A phenylalanine flanked by isoleucines and acidic side chains marks a mostly helical site on the target, an acyl carrier protein from Amycolatopsis magusensis.

Target sequence: MEKSTLADPREAEHLAEIADIVADLLSTTPERAAAAEDLLADFGIDSLVLIELFIRLERRYAVSISEDNITAVTSLRSVYEIVAERAGWLA

Starting nanobody: QVQLQESGGGLVQAGGSLRLSCAASGNLFRIILMGWYRQAPGKERELVAGIFSNGITNYADSVKGRFTISRDNAKNTVYLQMNSLKPEDTAVYYCAVFRLLSGRFTDYNLYWGQGTQVTVSS

Predicted starting complex, target first:
């Protein structure tokens, strides 16, 4: 048995939840947050906002996020992937 | 148990420059972010600039291009170079340090300096 190709059966729900968190932090809509190609460039996400984002994600999903992931945040998709790995959503 | 010592505030004319310093001492393990916030009378405390332990920096839009945050690792000191100062920059400036206690972002201490007044006259 090889390692399974990983998919989150609740991906759409989890992406929507994370979009809501990001949109609240950025004072924008979930649709605009999800459409951004680069959250840092498009919304001016800075290191203090990233800290708050990670605090909210850890609290919401009861996960531990490495500080090394700070440089991995580029899009809503990348934020989802950080959480999905730590939360074990990929089956 | 992080102690913060701020300095460098004062009165300056618009267009002038100031340099703030914040020296950290005590338990410096897992300090992931050092930064500056400011608070003007009757307003909420707002972000000015931050610097992560890996050197990544960020700035409030209102100060981009005018302020520069930097860090001297040998002295455990963070600096805020403030150029082209405007009356709108008048505030008490606070040094802040985020230290992780257990490696989780939800398990942290936030340390604040006592604040240093910056006053920019027109």
């Amino acid at each position: 048995m090889e390692k399974s190709t990983l998919a989150d059966p609740r991906e759409a729900e989890h992406l929507a939840e994370i979009a809501d968190i990001v949109a609240d932090l950025l004072s924008t809509t979930p649709e605009r947050a999800a459409a951004a190609e680069d959250l840092l460039a498009d919304f001016g996400i800075d290191s203090l906002v990233l800290i708050e984002l990670f605090i909210r994600l850890e609290r919401r999903y009861a996960v531990s996020i490495s500080e090394d992931n700070i440089t991995a945040v580029t899009s809503l998709r990348s934020v989802y992937e950080i959480v999905a790995e730590r939360a074990g959503w990929l089956a | 148990q992080v102690q913060l010592q701020e300095s460098g505030g004062g009165l300056v004319q618009a267009g002038g420059s100031l340099r703030l310093s914040c020296a950290a001492s005590g338990n410096l393990f897992r300090i992931i972010l050092m930064g500056w916030y400011r608070q003007a009378p009757g307003k909420e405390r707002e972000l000015v600039a931050g610097i992560f332990s890996n050197g990544i920096t960020n700035y409030a839009d209102s100060v981009k291009g005018r302020f520069t945050i930097s860090r001297d690792n040998a002295k455990n000191t963070v600096y805020l170079q403030m150029n082209s100062l405007k009356p709108e920059d008048t505030a008490v400036y606070y040094c802040a340090v985020f230290r992780l206690l257990s490696g989780r972002f939800t398990d942290y201490n936030l340390y604040w300096g006592q604040g240093t007044q910056v006053t920019v006259s027109s």

Residues are numbered sequentially along each chain, without an antibody numbering scheme. All structures and effects here are computed, and none has been confirmed by experiment. Each nanobody mutant is made from, and compared with, the best design so far, called the incumbent.

What happens with Y59I and F105K together? The binder's Y59, in CDR2, makes no consistent target contact. F105, in CDR3, lies against target I51, F54, I55, E58, I65, E67 and I70, with a backbone hydrogen bond to E58.

Prediction: The mutant comes out far behind, with no reliable placement on the target. Putting a charge into a largely hydrophobic patch is the likely cause, although Y59I may contribute.

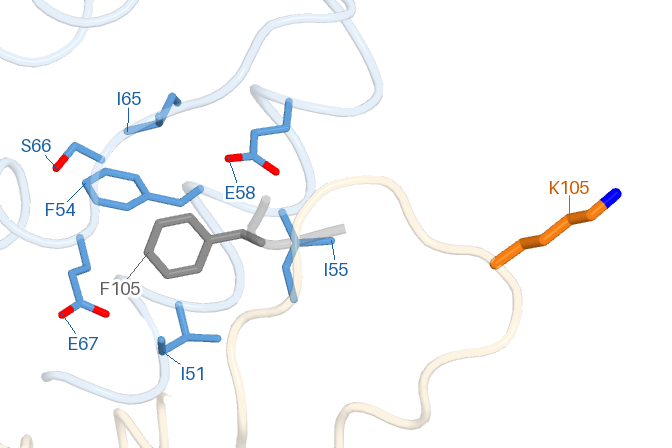
F105K overlaid on the earlier pose, with the old side chain gray, the new one orange, and target residues including I51, F54 and E58 blue. Here and below, any dashes link polar atoms that lie close in one sampled model; some don't hold up in repeat predictions, and the text doesn't count them.

How do L33F and F105I fare? L33, in CDR1, touches target S47, L48 and I51, while F105 occupies the patch around target F54.

Prediction: The pair comes out ahead and becomes the incumbent. F33 keeps the same partners, and I105 keeps all but target I65 and E67. Binder S53 and N54 gain hydrogen bonds to target E67 and D68 respectively, while binder N58 loses one to the target's S47 backbone. The hydrophobic bulk may be better distributed, but neither mutation can be credited alone.

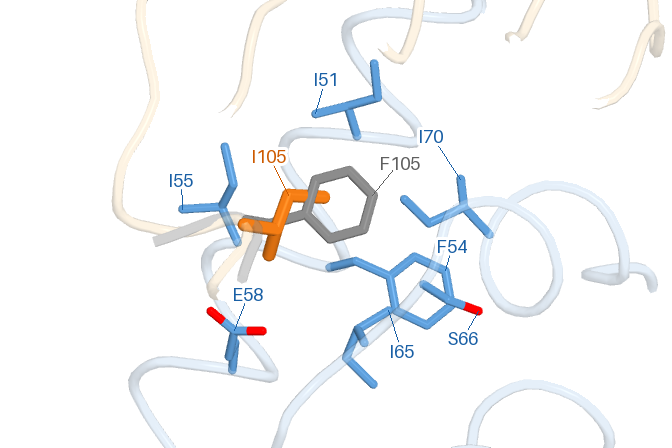
F105I beside target I51, F54, I55 and I70.

What does F52Y do? This CDR2 ring rests on target S47, I51, I70 and T71, and the mutation adds a hydroxyl.

Prediction: It is predicted to be very harmful, and no convincing complex emerges. The hydroxyl may be hard to accommodate with the binder's other residues as they stand.

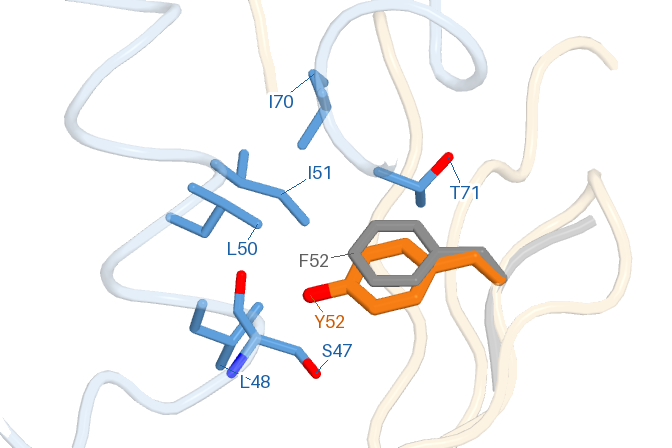
F52Y overlaid on the earlier pose, near target S47, I51, I70 and T71.

What follows from F98L, in CDR3, where the phenylalanine contacts target I51 and I55?

Prediction: This mutant falls behind. The binder shifts, and L98 meets target S47, L48 and I51. CDR2 gains contacts, but binder F33 loses target L48 and I51, and binder Y37 also leaves L48. The larger ring probably supports the packing of its neighbours.

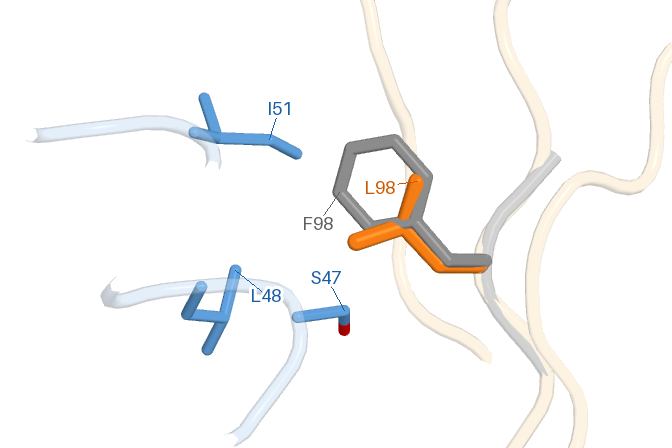
F98L near target S47, L48 and I51, with the old binder overlaid on the new pose.

How does I105L, which only moves a branch point, compare? I105 touches target I51, F54, I55, E58 and I70.

Prediction: Leucine comes out ahead and is carried forward. It trades target I51 for I65 and keeps the backbone bond to E58. Branching farther from the backbone seems to suit this patch, even though binder R104 and T106 each give up an interaction with E58.

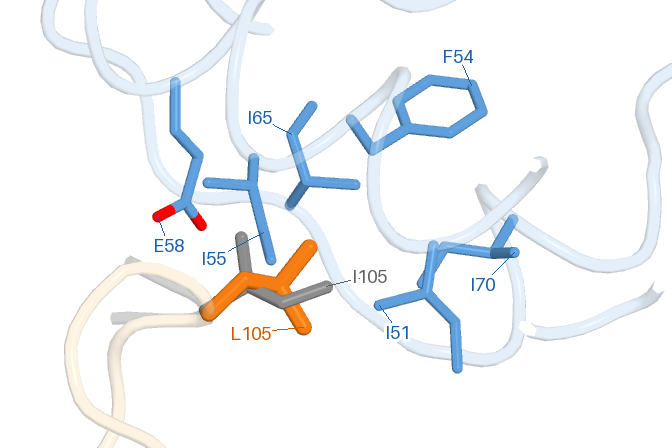
I105L among target I51, F54, I65 and I70.

What is the effect of F33N with N54L? F33 covers target S47, L48 and I51, and N54, in CDR2, hydrogen-bonds to target D68 and T71.

Prediction: The pair lands far behind, and its position on the target is uncertain. One mutation puts a polar amide against hydrophobic residues and the other removes a hydrogen-bonding group, so either could be responsible.

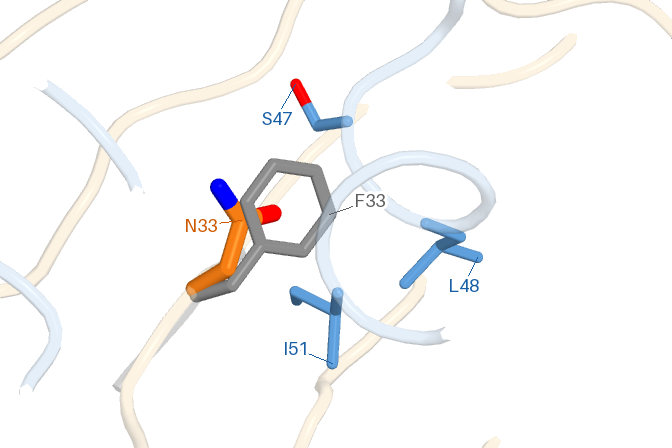
F33N overlaid on the earlier pose, beside target S47, L48 and I51.

What about N54T alone, which replaces the amide bonded to target D68 and T71 with a shorter polar side chain?

Prediction: Threonine is predicted to be harmful. It leans on target E67 and makes neither hydrogen bond, which suggests that reach and geometry matter here as well as polarity.

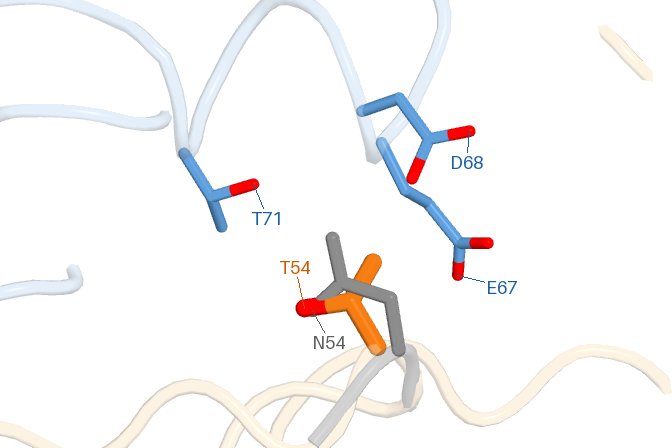
N54T with target E67, D68 and T71.

Where do S53N and T106I leave the design? S53, in CDR2, hydrogen-bonds to target E67. T106, in CDR3, touches target I55 and R59 and bonds to E58 through its backbone.

Prediction: They leave it behind the incumbent. N53 only grazes E67, I106 loses R59, and binder R104 loses a hydrogen bond to the backbone of target V63. These losses plausibly explain the result, though the mutations cannot be separated.

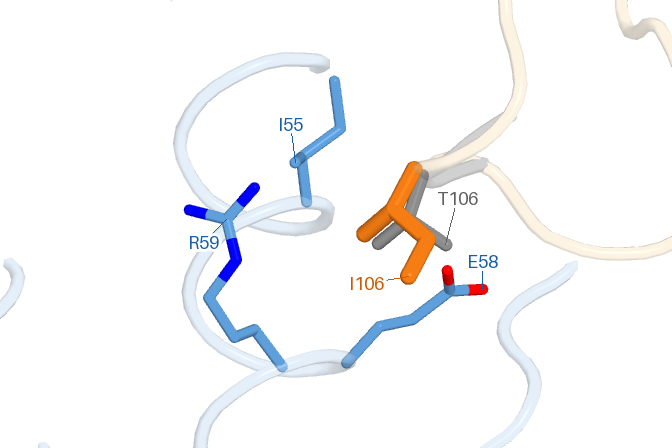
T106I next to target I55, E58 and R59.

What comes of combining S53G with L105I? The serine's hydroxyl bonds to target E67, and the leucine contacts target F54, I55, E58, I65 and I70.

Prediction: This combination also comes out behind. G53 scarcely reaches E67, and I105 exchanges target I65 for I51. Isoleucine has already trailed leucine here, so the cost of the glycine itself is unclear.

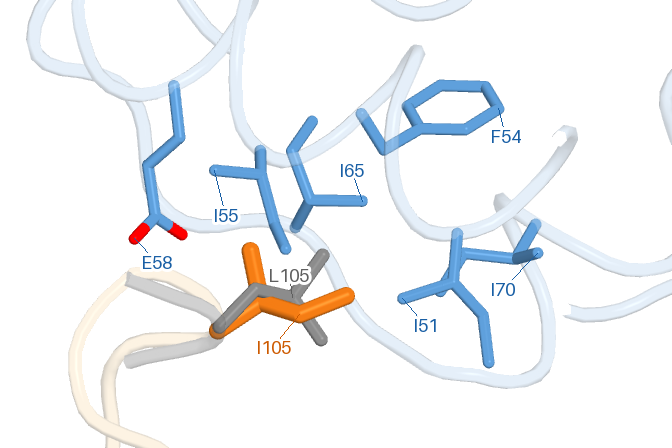
L105I among target I51, F54, I65 and I70.

How does N54H fare, with an imidazole replacing the amide that bonds to target D68 and T71?

Prediction: Histidine comes out far behind. It touches target E67, D68 and T71, bonds to T71 and adds a backbone bond to E67, but lacks the bond to D68. That loss or the ring's bulk may matter, though the contacts do not explain so large a drop.

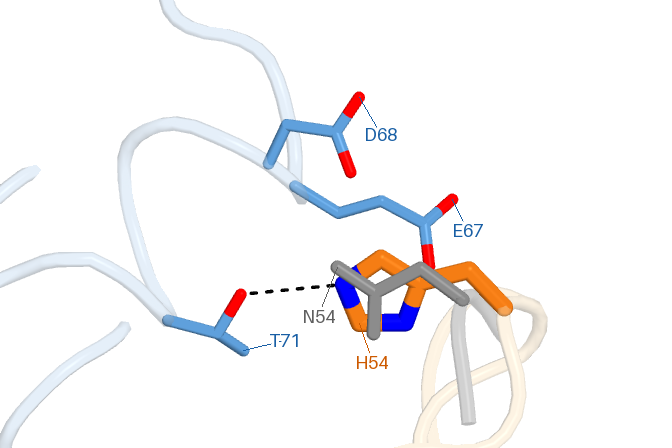
N54H facing target E67, D68 and T71.

What happens when F52Y is paired with I56V? F52 sits against target S47, I51, I70 and T71, and I56, also in CDR2, touches T71.

Prediction: Together they are predicted to be helpful, and this mutant becomes the incumbent. Both positions keep their partners, and binder Y37 gains a hydrogen bond to the backbone of target L48. The smaller valine may make room for the hydroxyl. However, position 105 has also changed since F52Y was tried alone, and I56V is never tested separately.

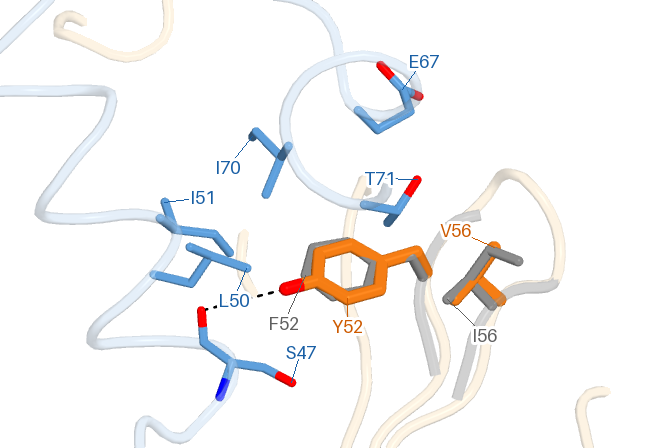
F52Y and I56V near target S47, I51, I70 and T71.

What does L105I do by itself in this background? L105 still contacts target F54, I55, E58, I65 and I70.

Prediction: Isoleucine comes out behind. It gains target I51 and this time loses I70, while binder R104 loses its bond to target V63. Leucine's advantage may lie in reaching I65 and I70 at once.

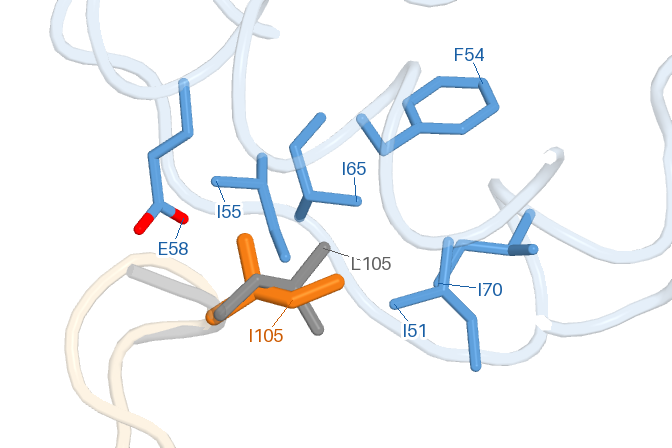
L105I beside target I51, F54, I65 and I70.

How does the design respond to S53D with V56P? S53 bonds to target E67, and V56 rests on target T71.

Prediction: The pair is predicted to be severely harmful, yielding no dependable binding arrangement. Aspartate could repel E67, proline could distort CDR2, or both.

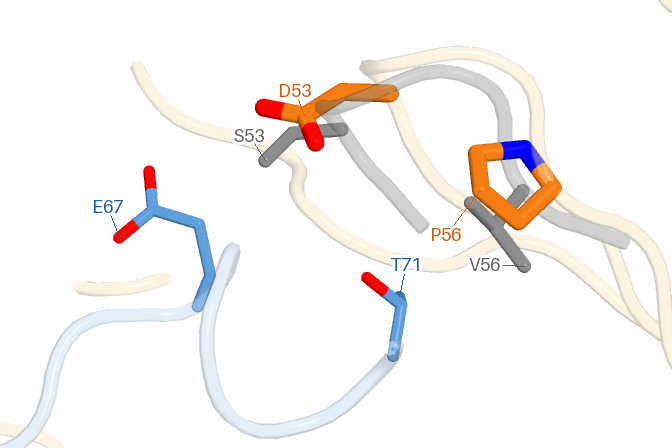
S53D and V56P overlaid on the earlier pose, near target E67 and T71.

What results from N58Q with T106S? N58, in CDR2, hydrogen-bonds to target S47, and T106 touches target I55, E58 and R59.

Prediction: The mutant comes out about level, so the incumbent stays. Q58 keeps a bond to S47, touches target D46 and bonds to the target backbone at I45 and S47. S106 adds a bond to E58 but leaves I55, and binder L105 loses packing against both. Polar gains may offset the lost packing.

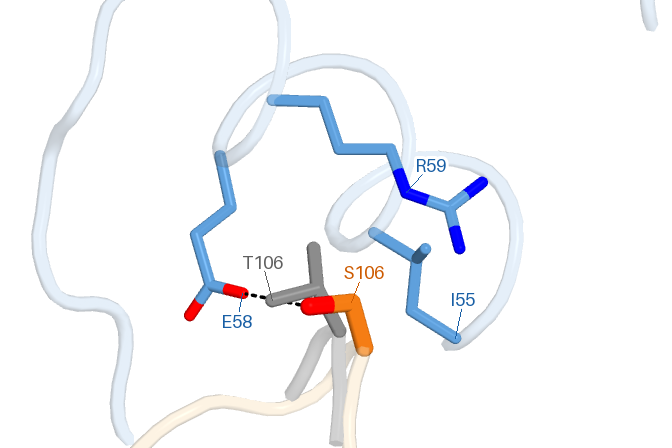
T106S alongside target I55, E58 and R59.

What does L110A do, shortening a CDR3 side chain whose only target partner is L48?

Prediction: Alanine puts the design far behind, and the binder cannot be placed with confidence. The leucine probably helps bury target L48 and may also brace CDR3.

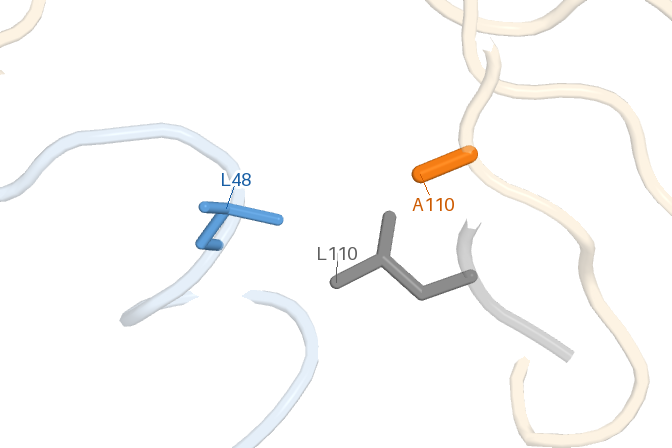
L110A overlaid on the earlier pose, beside target L48.

How does L105F compare, restoring the starting residue where leucine touches target F54, I55, E58, I65 and I70?

Prediction: Phenylalanine comes out far behind. It gains target I51 and E67 but loses I65. Binder S53 loses its bond to E67, and binder Y52 leaves I51 while gaining a bond to target S47. The larger ring appears to disturb how CDR2 sits.

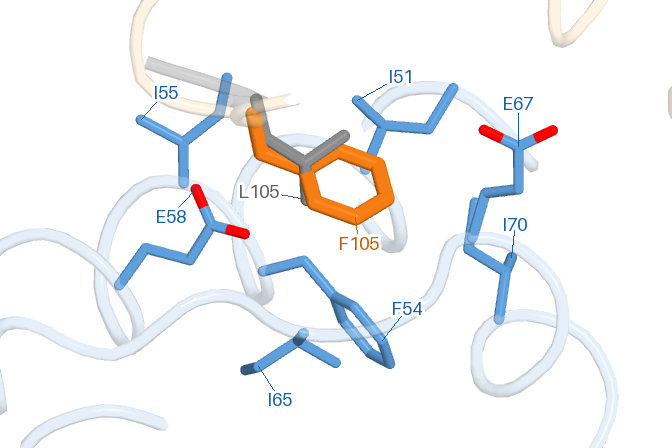
L105F among target I51, F54, E67 and I70.

The best design overall carries L33F, F52Y, I56V and F105L. It comes out far ahead of the start in the prediction, with a confidently modelled interface.

Final nanobody: QVQLQESGGGLVQAGGSLRLSCAASGNLFRIIFMGWYRQAPGKERELVAGIYSNGVTNYADSVKGRFTISRDNAKNTVYLQMNSLKPEDTAVYYCAVFRLLSGRLTDYNLYWGQGTQVTVSS

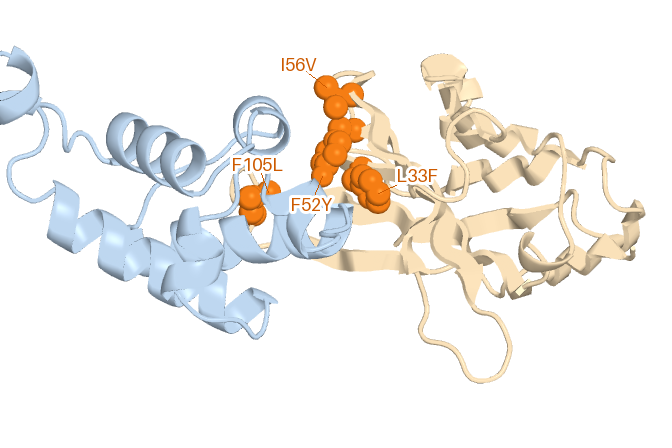
The final complex, with the target pale blue, the binder pale orange and side chains that differ from the start as orange spheres.

The predictions favor a binder that covers this target's hydrophobic face with closely fitting side chains. At binder position 105, leucine suits the patch around target F54, I65 and I70 better than isoleucine or phenylalanine. Around target L48 and I51, they favor keeping binder F98 and L110 at full size, alongside a hydrophobic residue at 33. At the acidic edge they favor small hydrogen-bond donors, with binder S53 meeting target E67 and binder N54 meeting target D68 and T71. Tyrosine at binder position 52 is supported only in the company of V56 and L105.

The changes to avoid in the binder are shrinking 98 or 110 and replacing N54 with threonine or histidine. On the weaker evidence of paired mutations, the predictions also argue against a charge at 105, a polar residue at 33, an acid at 53 and proline at 56.